User: The target is a stress responsive protein from Alphaproteobacteria.

Target sequence: MIRHIVLIKFKSDTSEQTIQTLFDRLAALGEQLPGMRDFDASPSLSPEGLEQGFKHGICIDFVDEAARDTYLELPAHKALGGELVGLADGGINGLVVVDLKLG

Starting binder: NEVLTEEEAEELRRRLRRLFEEGGLSRFEKARIIVAVLRRYGLQALRFLRRNHPDDPFVQNFVRRARAIAEVTGLFEEEELAEQ

A model of the two together, with the target as the first chain:
Amino acid sequence: MIRHIVLIKFKSDTSEQTIQTLFDRLAALGEQLPGMRDFDASPSLSPEGLEQGFKHGICIDFVDEAARDTYLELPAHKALGGELVGLADGGINGLVVVDLKLG
Amino acid sequence: NEVLTEEEAEELRRRLRRLFEEGGLSRFEKARIIVAVLRRYGLQALRFLRRNHPDDPFVQNFVRRARAIAEVTGLFEEEELAEQ
């Protein structure tokens, strides 16, 4: 299983409603991808003060790397990913992306 | 699509609220439930919720989510979805 993690620093003028709608659209891509096992996203709830301005996160579980690769190539994902980058403070510099091998 | 009576729509609203607020569901799980509702009832559930509970924050969020999901999944024509 692959756990795909995205931490986002959104531009300060981005409404929470805009963010949540984008997350719901990304989650719905699971209807096009049998290999997605779970999707969740939220504001960070960490009390530790170590967010470095990355106040939102996305966590996606895929059955394998092939499912993760297929997700990244979906036309709808490319479009929504572009919207995400456009809302991030500093574009790509407002994203941290990490993929973990689980199990 | 099944026809949804007003009584059935109110029961659906109460059940969805309970599931979404109490169930610990991920966005993935909520999206699958919304797709199932849309496949079974089409847009009539959304029309009922907007008409009868326009100021309920749960309803406002549910309708917004359902529209976003319908758009991404292609379940309805753009014209039908725009009327919601």

Reply: Every structure and outcome here is predicted, and none comes from a binding measurement.

User: Binder Arg27 touches target Gln20, Phe23, Ala27, Phe39 and Ala41, and forms salt bridges with Asp24 and Asp40. What does p.Arg27Thr do?

Reply: Predicted affinity rises, making this variant the incumbent, the design that subsequent edits build on. Threonine gives up the salt bridges but hydrogen-bonds to target Asp40 and the Ala41 backbone, still touching Phe39. A short polar side chain may fit this strand more comfortably.

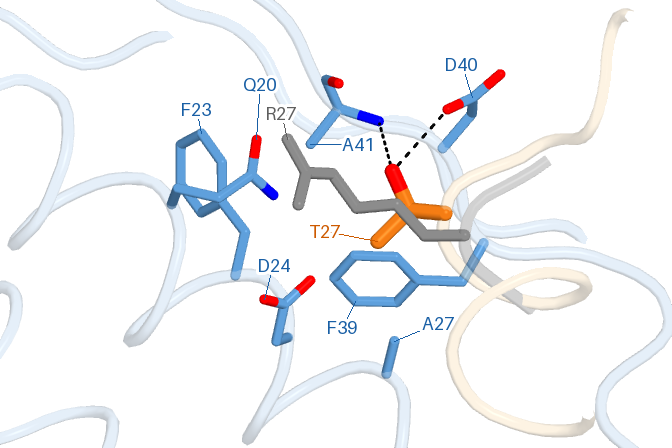
The p.Arg27Thr edit, old side chain gray and new orange, with target residues including Asp24, Phe39 and Asp40 in blue. Throughout, dashed lines are the polar contacts of just the one model drawn; the description keeps to bonds found in a majority of the models.

User: And p.Thr27Ala, at the threonine contacting target Phe39, Asp40 and Ala41?

Reply: The modelled interface deteriorates sharply. The binder shifts, placing alanine against target Glu31, Arg37 and Asp38. Unlike threonine or arginine, its side chain cannot hydrogen-bond, which probably loosens the alignment with the strand. Thr27 stays.

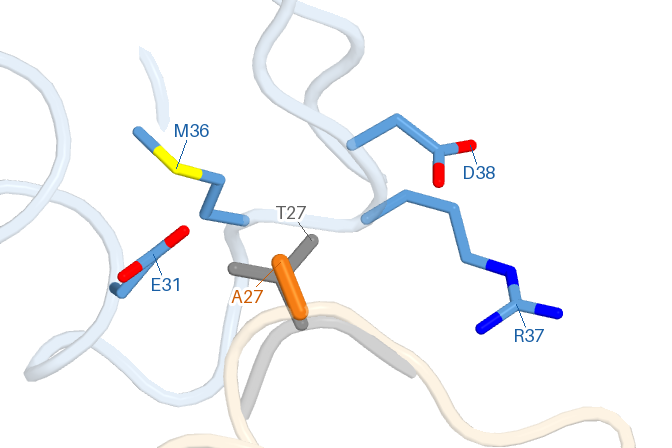
Overlaid binders for p.Thr27Ala, with target Glu31, Met36, Arg37 and Asp38.

User: Binder Ala68 rests against target Thr21 and Arg25. How does p.Ala68Thr fare?

Reply: It underperforms badly in silico, with no reliable placement on the target. There may be too little room between the helices for a branched side chain.

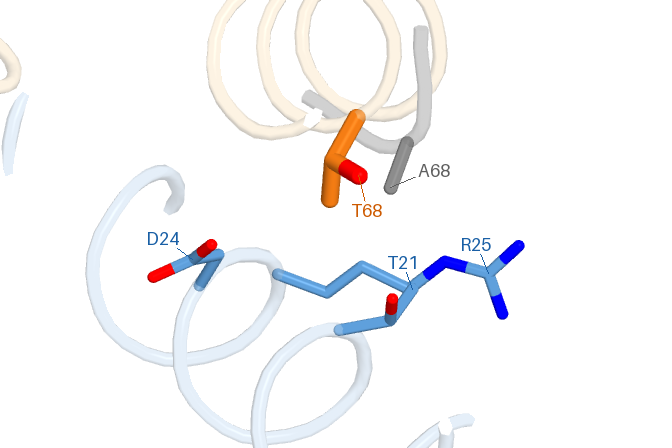
The p.Ala68Thr site beside target Thr21, Asp24 and Arg25.

User: Binder Arg65 touches target Gln20 and forms a salt bridge with Asp24. What about p.Arg65Met?

Reply: Predicted affinity falls steeply, and the binding geometry becomes uncertain. Methionine is long but uncharged, so losing the salt bridge plausibly contributes.

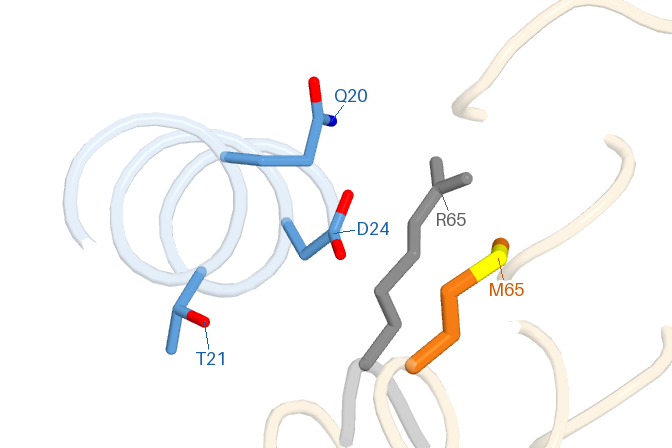
Target Gln20, Thr21 and Asp24 around p.Arg65Met.

User: The next step is p.Thr73Leu, where the binder's threonine only grazes target Gln32.

Reply: The modelled interaction gets stronger, and Leu73 joins Thr27 in the incumbent. Leucine reaches target Ala28, Glu31 and Gln32, probably covering helix surface that the shorter threonine leaves exposed.

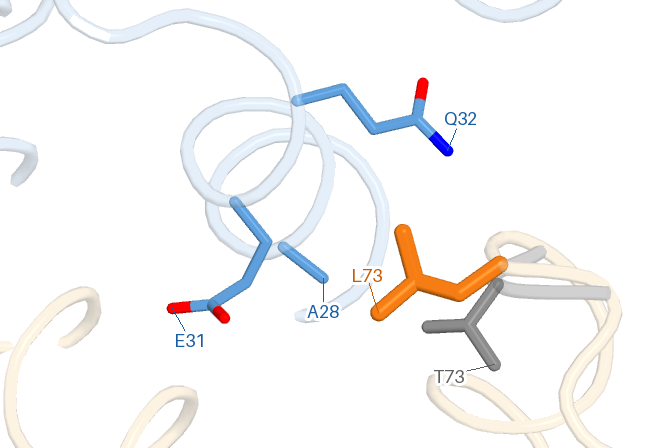
The p.Thr73Leu edit beside target Ala28, Glu31 and Gln32.

User: With that leucine against target Ala28, Glu31 and Gln32, what follows from p.Leu73Phe?

Reply: The predicted effect is negative. Phenylalanine keeps target Ala28 and Gln32 but loses Glu31, suggesting that a rigid ring follows this surface less well.

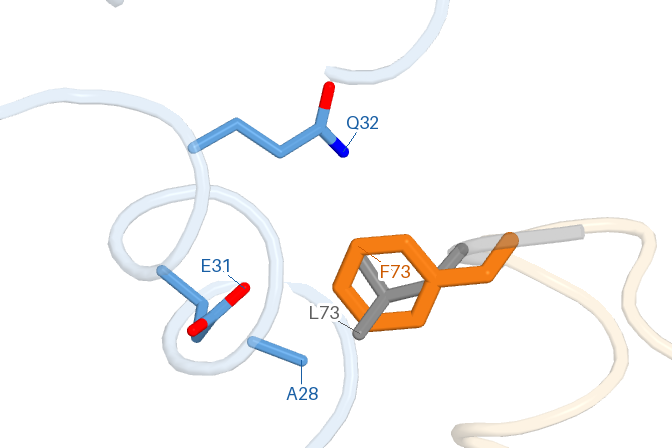
Target Ala28, Glu31 and Gln32 around p.Leu73Phe.

User: What about p.Arg65Lys, at the arginine contacting target Gln20 and Asp24?

Reply: Predicted affinity falls. Lysine preserves the salt bridge to target Asp24 but loses Gln20, so arginine's reach and broad tip seem to matter alongside its charge.

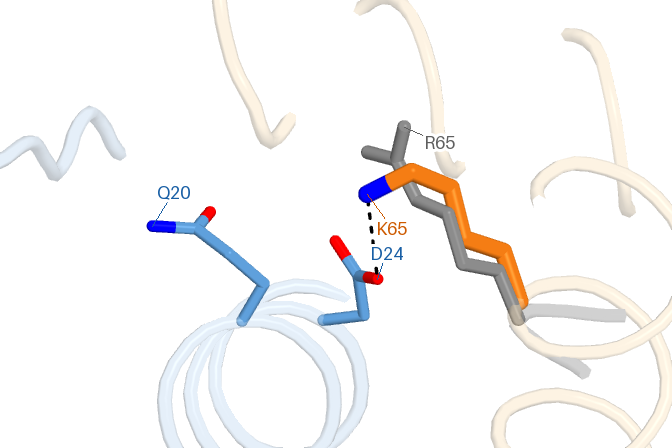
The p.Arg65Lys site with target Gln20 and Asp24.

User: Binder Leu73 spans target Ala28, Glu31 and Gln32. How does p.Leu73Ile compare?

Reply: It underperforms the incumbent in silico. Isoleucine retains only target Ala28, and binder Val35 loses target Glu31. Branching nearer the backbone probably limits its reach, so Leu73 stays.

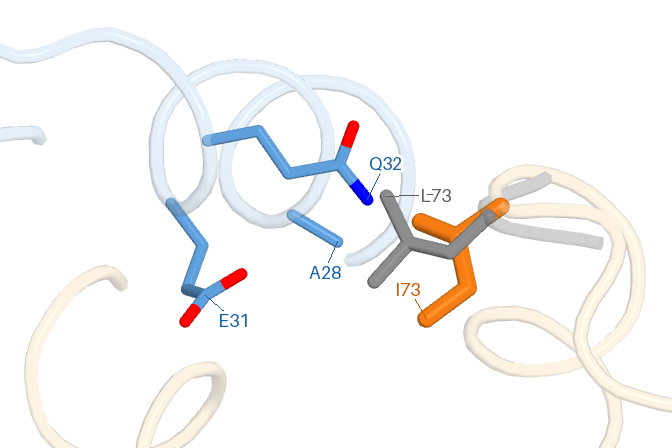
A close-up of p.Leu73Ile with target Ala28, Glu31 and Gln32.

User: Suppose p.Arg65Tyr replaces the arginine lying against target Gln20 and Asp24.

Reply: The modelled interaction gets much weaker, and no dependable arrangement emerges. Tyrosine lacks the positive charge, and its ring may be hard to accommodate.

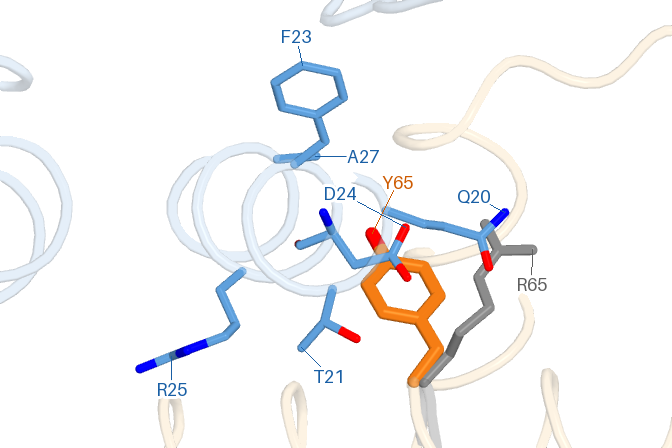
The p.Arg65Tyr variant laid onto the incumbent's pose, with target residues including Gln20, Phe23 and Asp24.

User: And p.Arg65Asn, at that same partner of target Gln20 and Asp24?

Reply: The predicted effect is strongly negative. Asparagine hydrogen-bonds to target Thr21 and Asp24, but the salt bridge goes, as does binder Thr27's side-chain hydrogen bond to target Asp40. Bringing a short residue into contact may disturb the fit elsewhere.

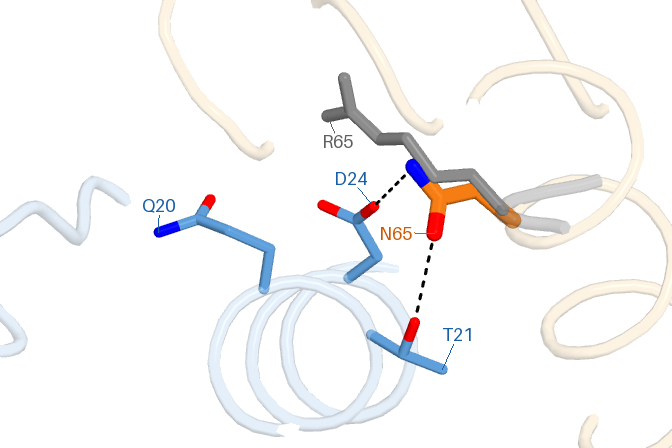
Target Gln20, Thr21 and Asp24 beside p.Arg65Asn.

User: What happens with p.Arg65Leu, again starting from arginine on target Gln20 and Asp24?

Reply: The modelled interface deteriorates. The binder slides, setting leucine against target Ala27 and Ala28, while binder Ser26 loses target Asp38 and Asp40. The new nonpolar contacts may partly offset the missing salt bridge.

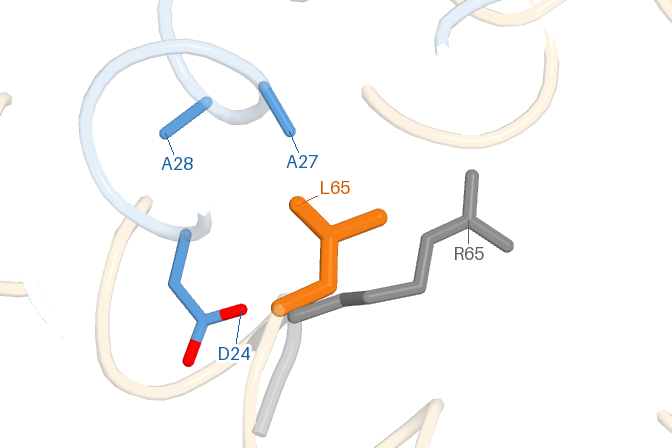
Overlaid binders for p.Arg65Leu, with target Asp24, Ala27 and Ala28.

User: Binder Arg64 touches target Gln17 and hydrogen-bonds to Gln20. What does p.Arg64Tyr do?

Reply: Predicted affinity is essentially unchanged, and the incumbent keeps Arg64. Tyrosine lies against target Gln17 and Thr21, perhaps trading the hydrogen bond for packing of similar value.

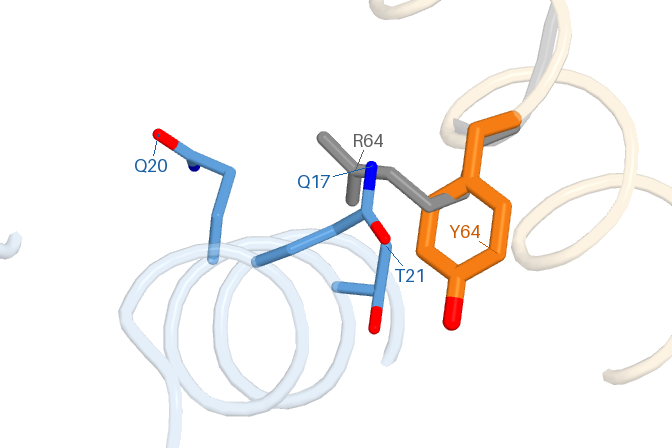
The p.Arg64Tyr site with target Gln17, Gln20 and Thr21.

User: Binder Phe28 nestles among target Gly30, Met36, Arg37, Asp38 and Phe39, pairing backbones with Phe39. How about p.Phe28Ser?

Reply: The modelled interaction gets weaker. Serine keeps its contacts with target Phe39 and hydrogen-bonds to Glu31, but that apparently cannot replace the ring's broad packing.

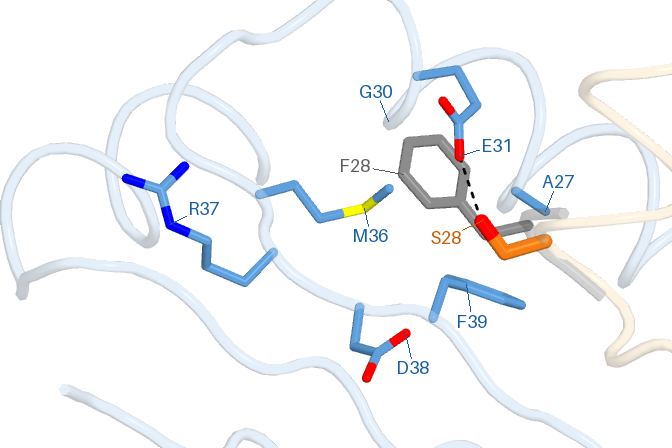
The p.Phe28Ser edit among target residues including Gly30, Glu31, Met36 and Phe39.

User: Another step is p.Arg65His, changing the arginine that meets target Gln20 and Asp24.

Reply: In silico, it underperforms by a wide margin and cannot be placed with confidence. Histidine is shorter and mostly neutral, so it is probably a poor partner for target Asp24.

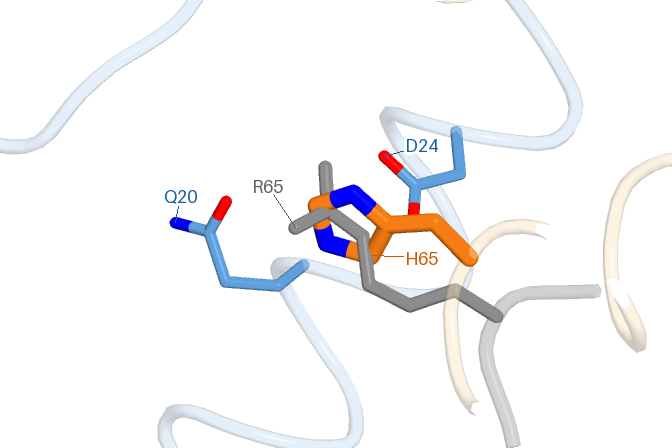
Target Gln20 and Asp24 near p.Arg65His.

User: Binder Ile69 sits against target Asp24 and Ala28. What comes of p.Ile69Leu?

Reply: Predicted affinity falls sharply. No trustworthy pose results, so contacts cannot explain it, though the site may depend on isoleucine's exact shape.

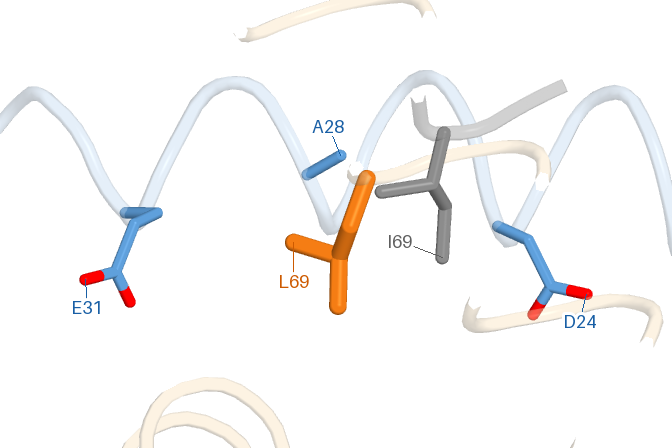
The p.Ile69Leu site with target Asp24, Ala28 and Glu31.

User: Binder Arg32 just brushes target Glu31. What is the effect of p.Arg32Met?

Reply: The modelled interface improves, and Met32 enters the incumbent. Methionine settles against target Ala28 and Glu31, although binder Leu73 loses target Glu31 and Gln32. A flexible nonpolar chain probably covers this patch better than a loosely engaged charge.

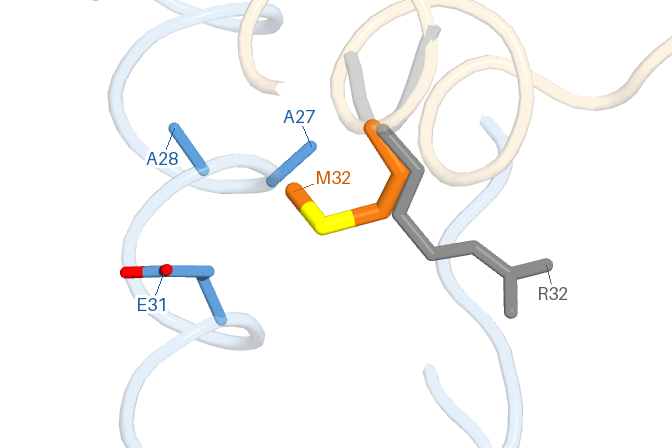
A close-up of p.Arg32Met with target Ala27, Ala28 and Glu31.

User: Binder Arg65 still contacts target Gln20 and Asp24. How does p.Arg65Thr fare?

Reply: There is a large negative predicted effect, and the binder's position is unresolved. Threonine presumably lacks both the reach and the charge to engage target Asp24 as arginine does.

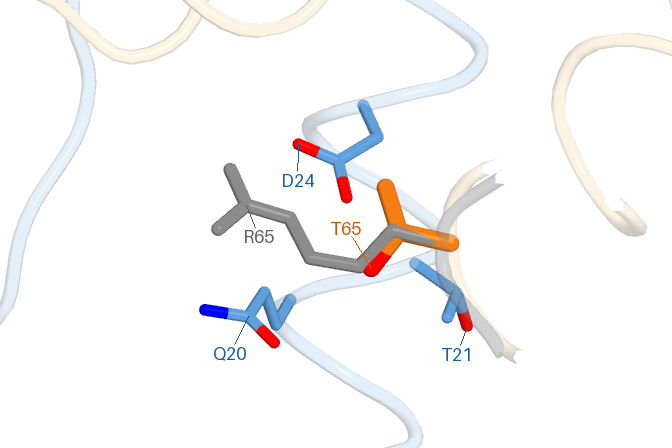
The p.Arg65Thr variant laid onto the incumbent's pose, with target Gln20, Thr21 and Asp24.

User: And p.Phe28Asp, where the binder's phenylalanine touches target Gly30, Met36, Asp38 and Phe39?

Reply: The modelled interaction gets far weaker. Aspartate keeps the backbone pairing with target Phe39 but brings negative charge close to Asp38 and Asp40, both of which binder Ser26 loses. Repulsion on top of lost packing likely explains why it costs more than serine.

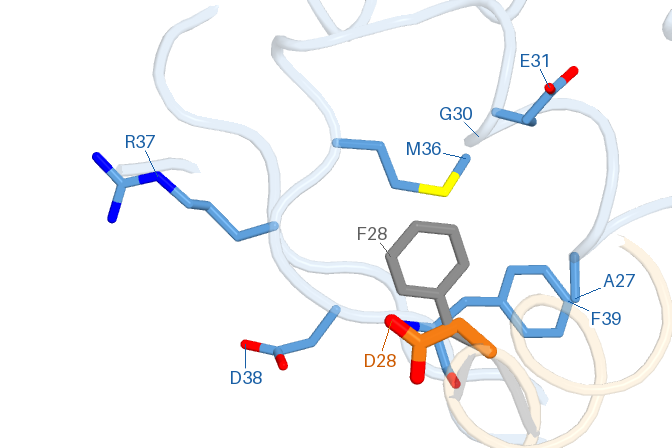
The p.Phe28Asp edit among target residues including Gly30, Met36, Asp38 and Phe39.

User: Which design comes out best overall?

Reply: The one carrying p.Arg27Thr, p.Arg32Met and p.Thr73Leu. It far outperforms the start in silico, and its interface is confidently predicted.

Final binder: NEVLTEEEAEELRRRLRRLFEEGGLSTFEKAMIIVAVLRRYGLQALRFLRRNHPDDPFVQNFVRRARAIAEVLGLFEEEELAEQ

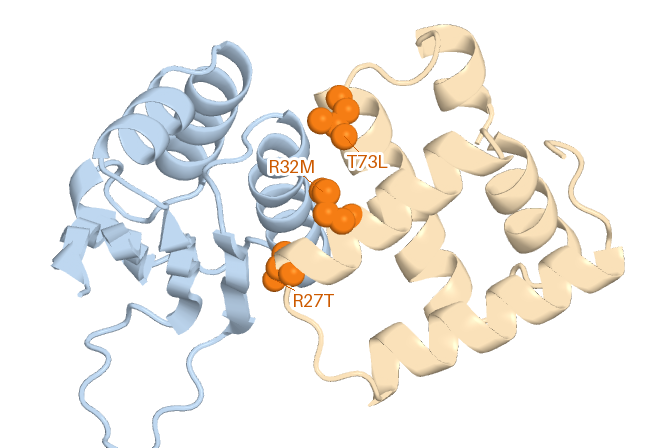
The whole complex, target pale blue and binder pale orange, with binder Thr27, Met32 and Leu73 as orange spheres.

User: What does this target want from a binder?

Reply: Along the target strand from Asp38 to Ala41, the predictions favor backbone pairing supported by a small hydrogen-bonding threonine at binder position 27 and a broad nonpolar phenylalanine at 28. Against the target helix, they favor arginine at binder position 65, paired with target Asp24, over every replacement tried. Around target Ala28, they favor nonpolar side chains of particular shapes: binder Met32, Ile69 and Leu73. Binder position 68 does better with alanine than threonine, while 64 accepts arginine or tyrosine.

The predictions argue against placing negative charge near target Asp38 and Asp40, removing side-chain hydrogen bonding at binder position 27, or treating similar residues as interchangeable. Even lysine for arginine at binder position 65, or swapping leucine and isoleucine at 69 or 73, lowers predicted affinity.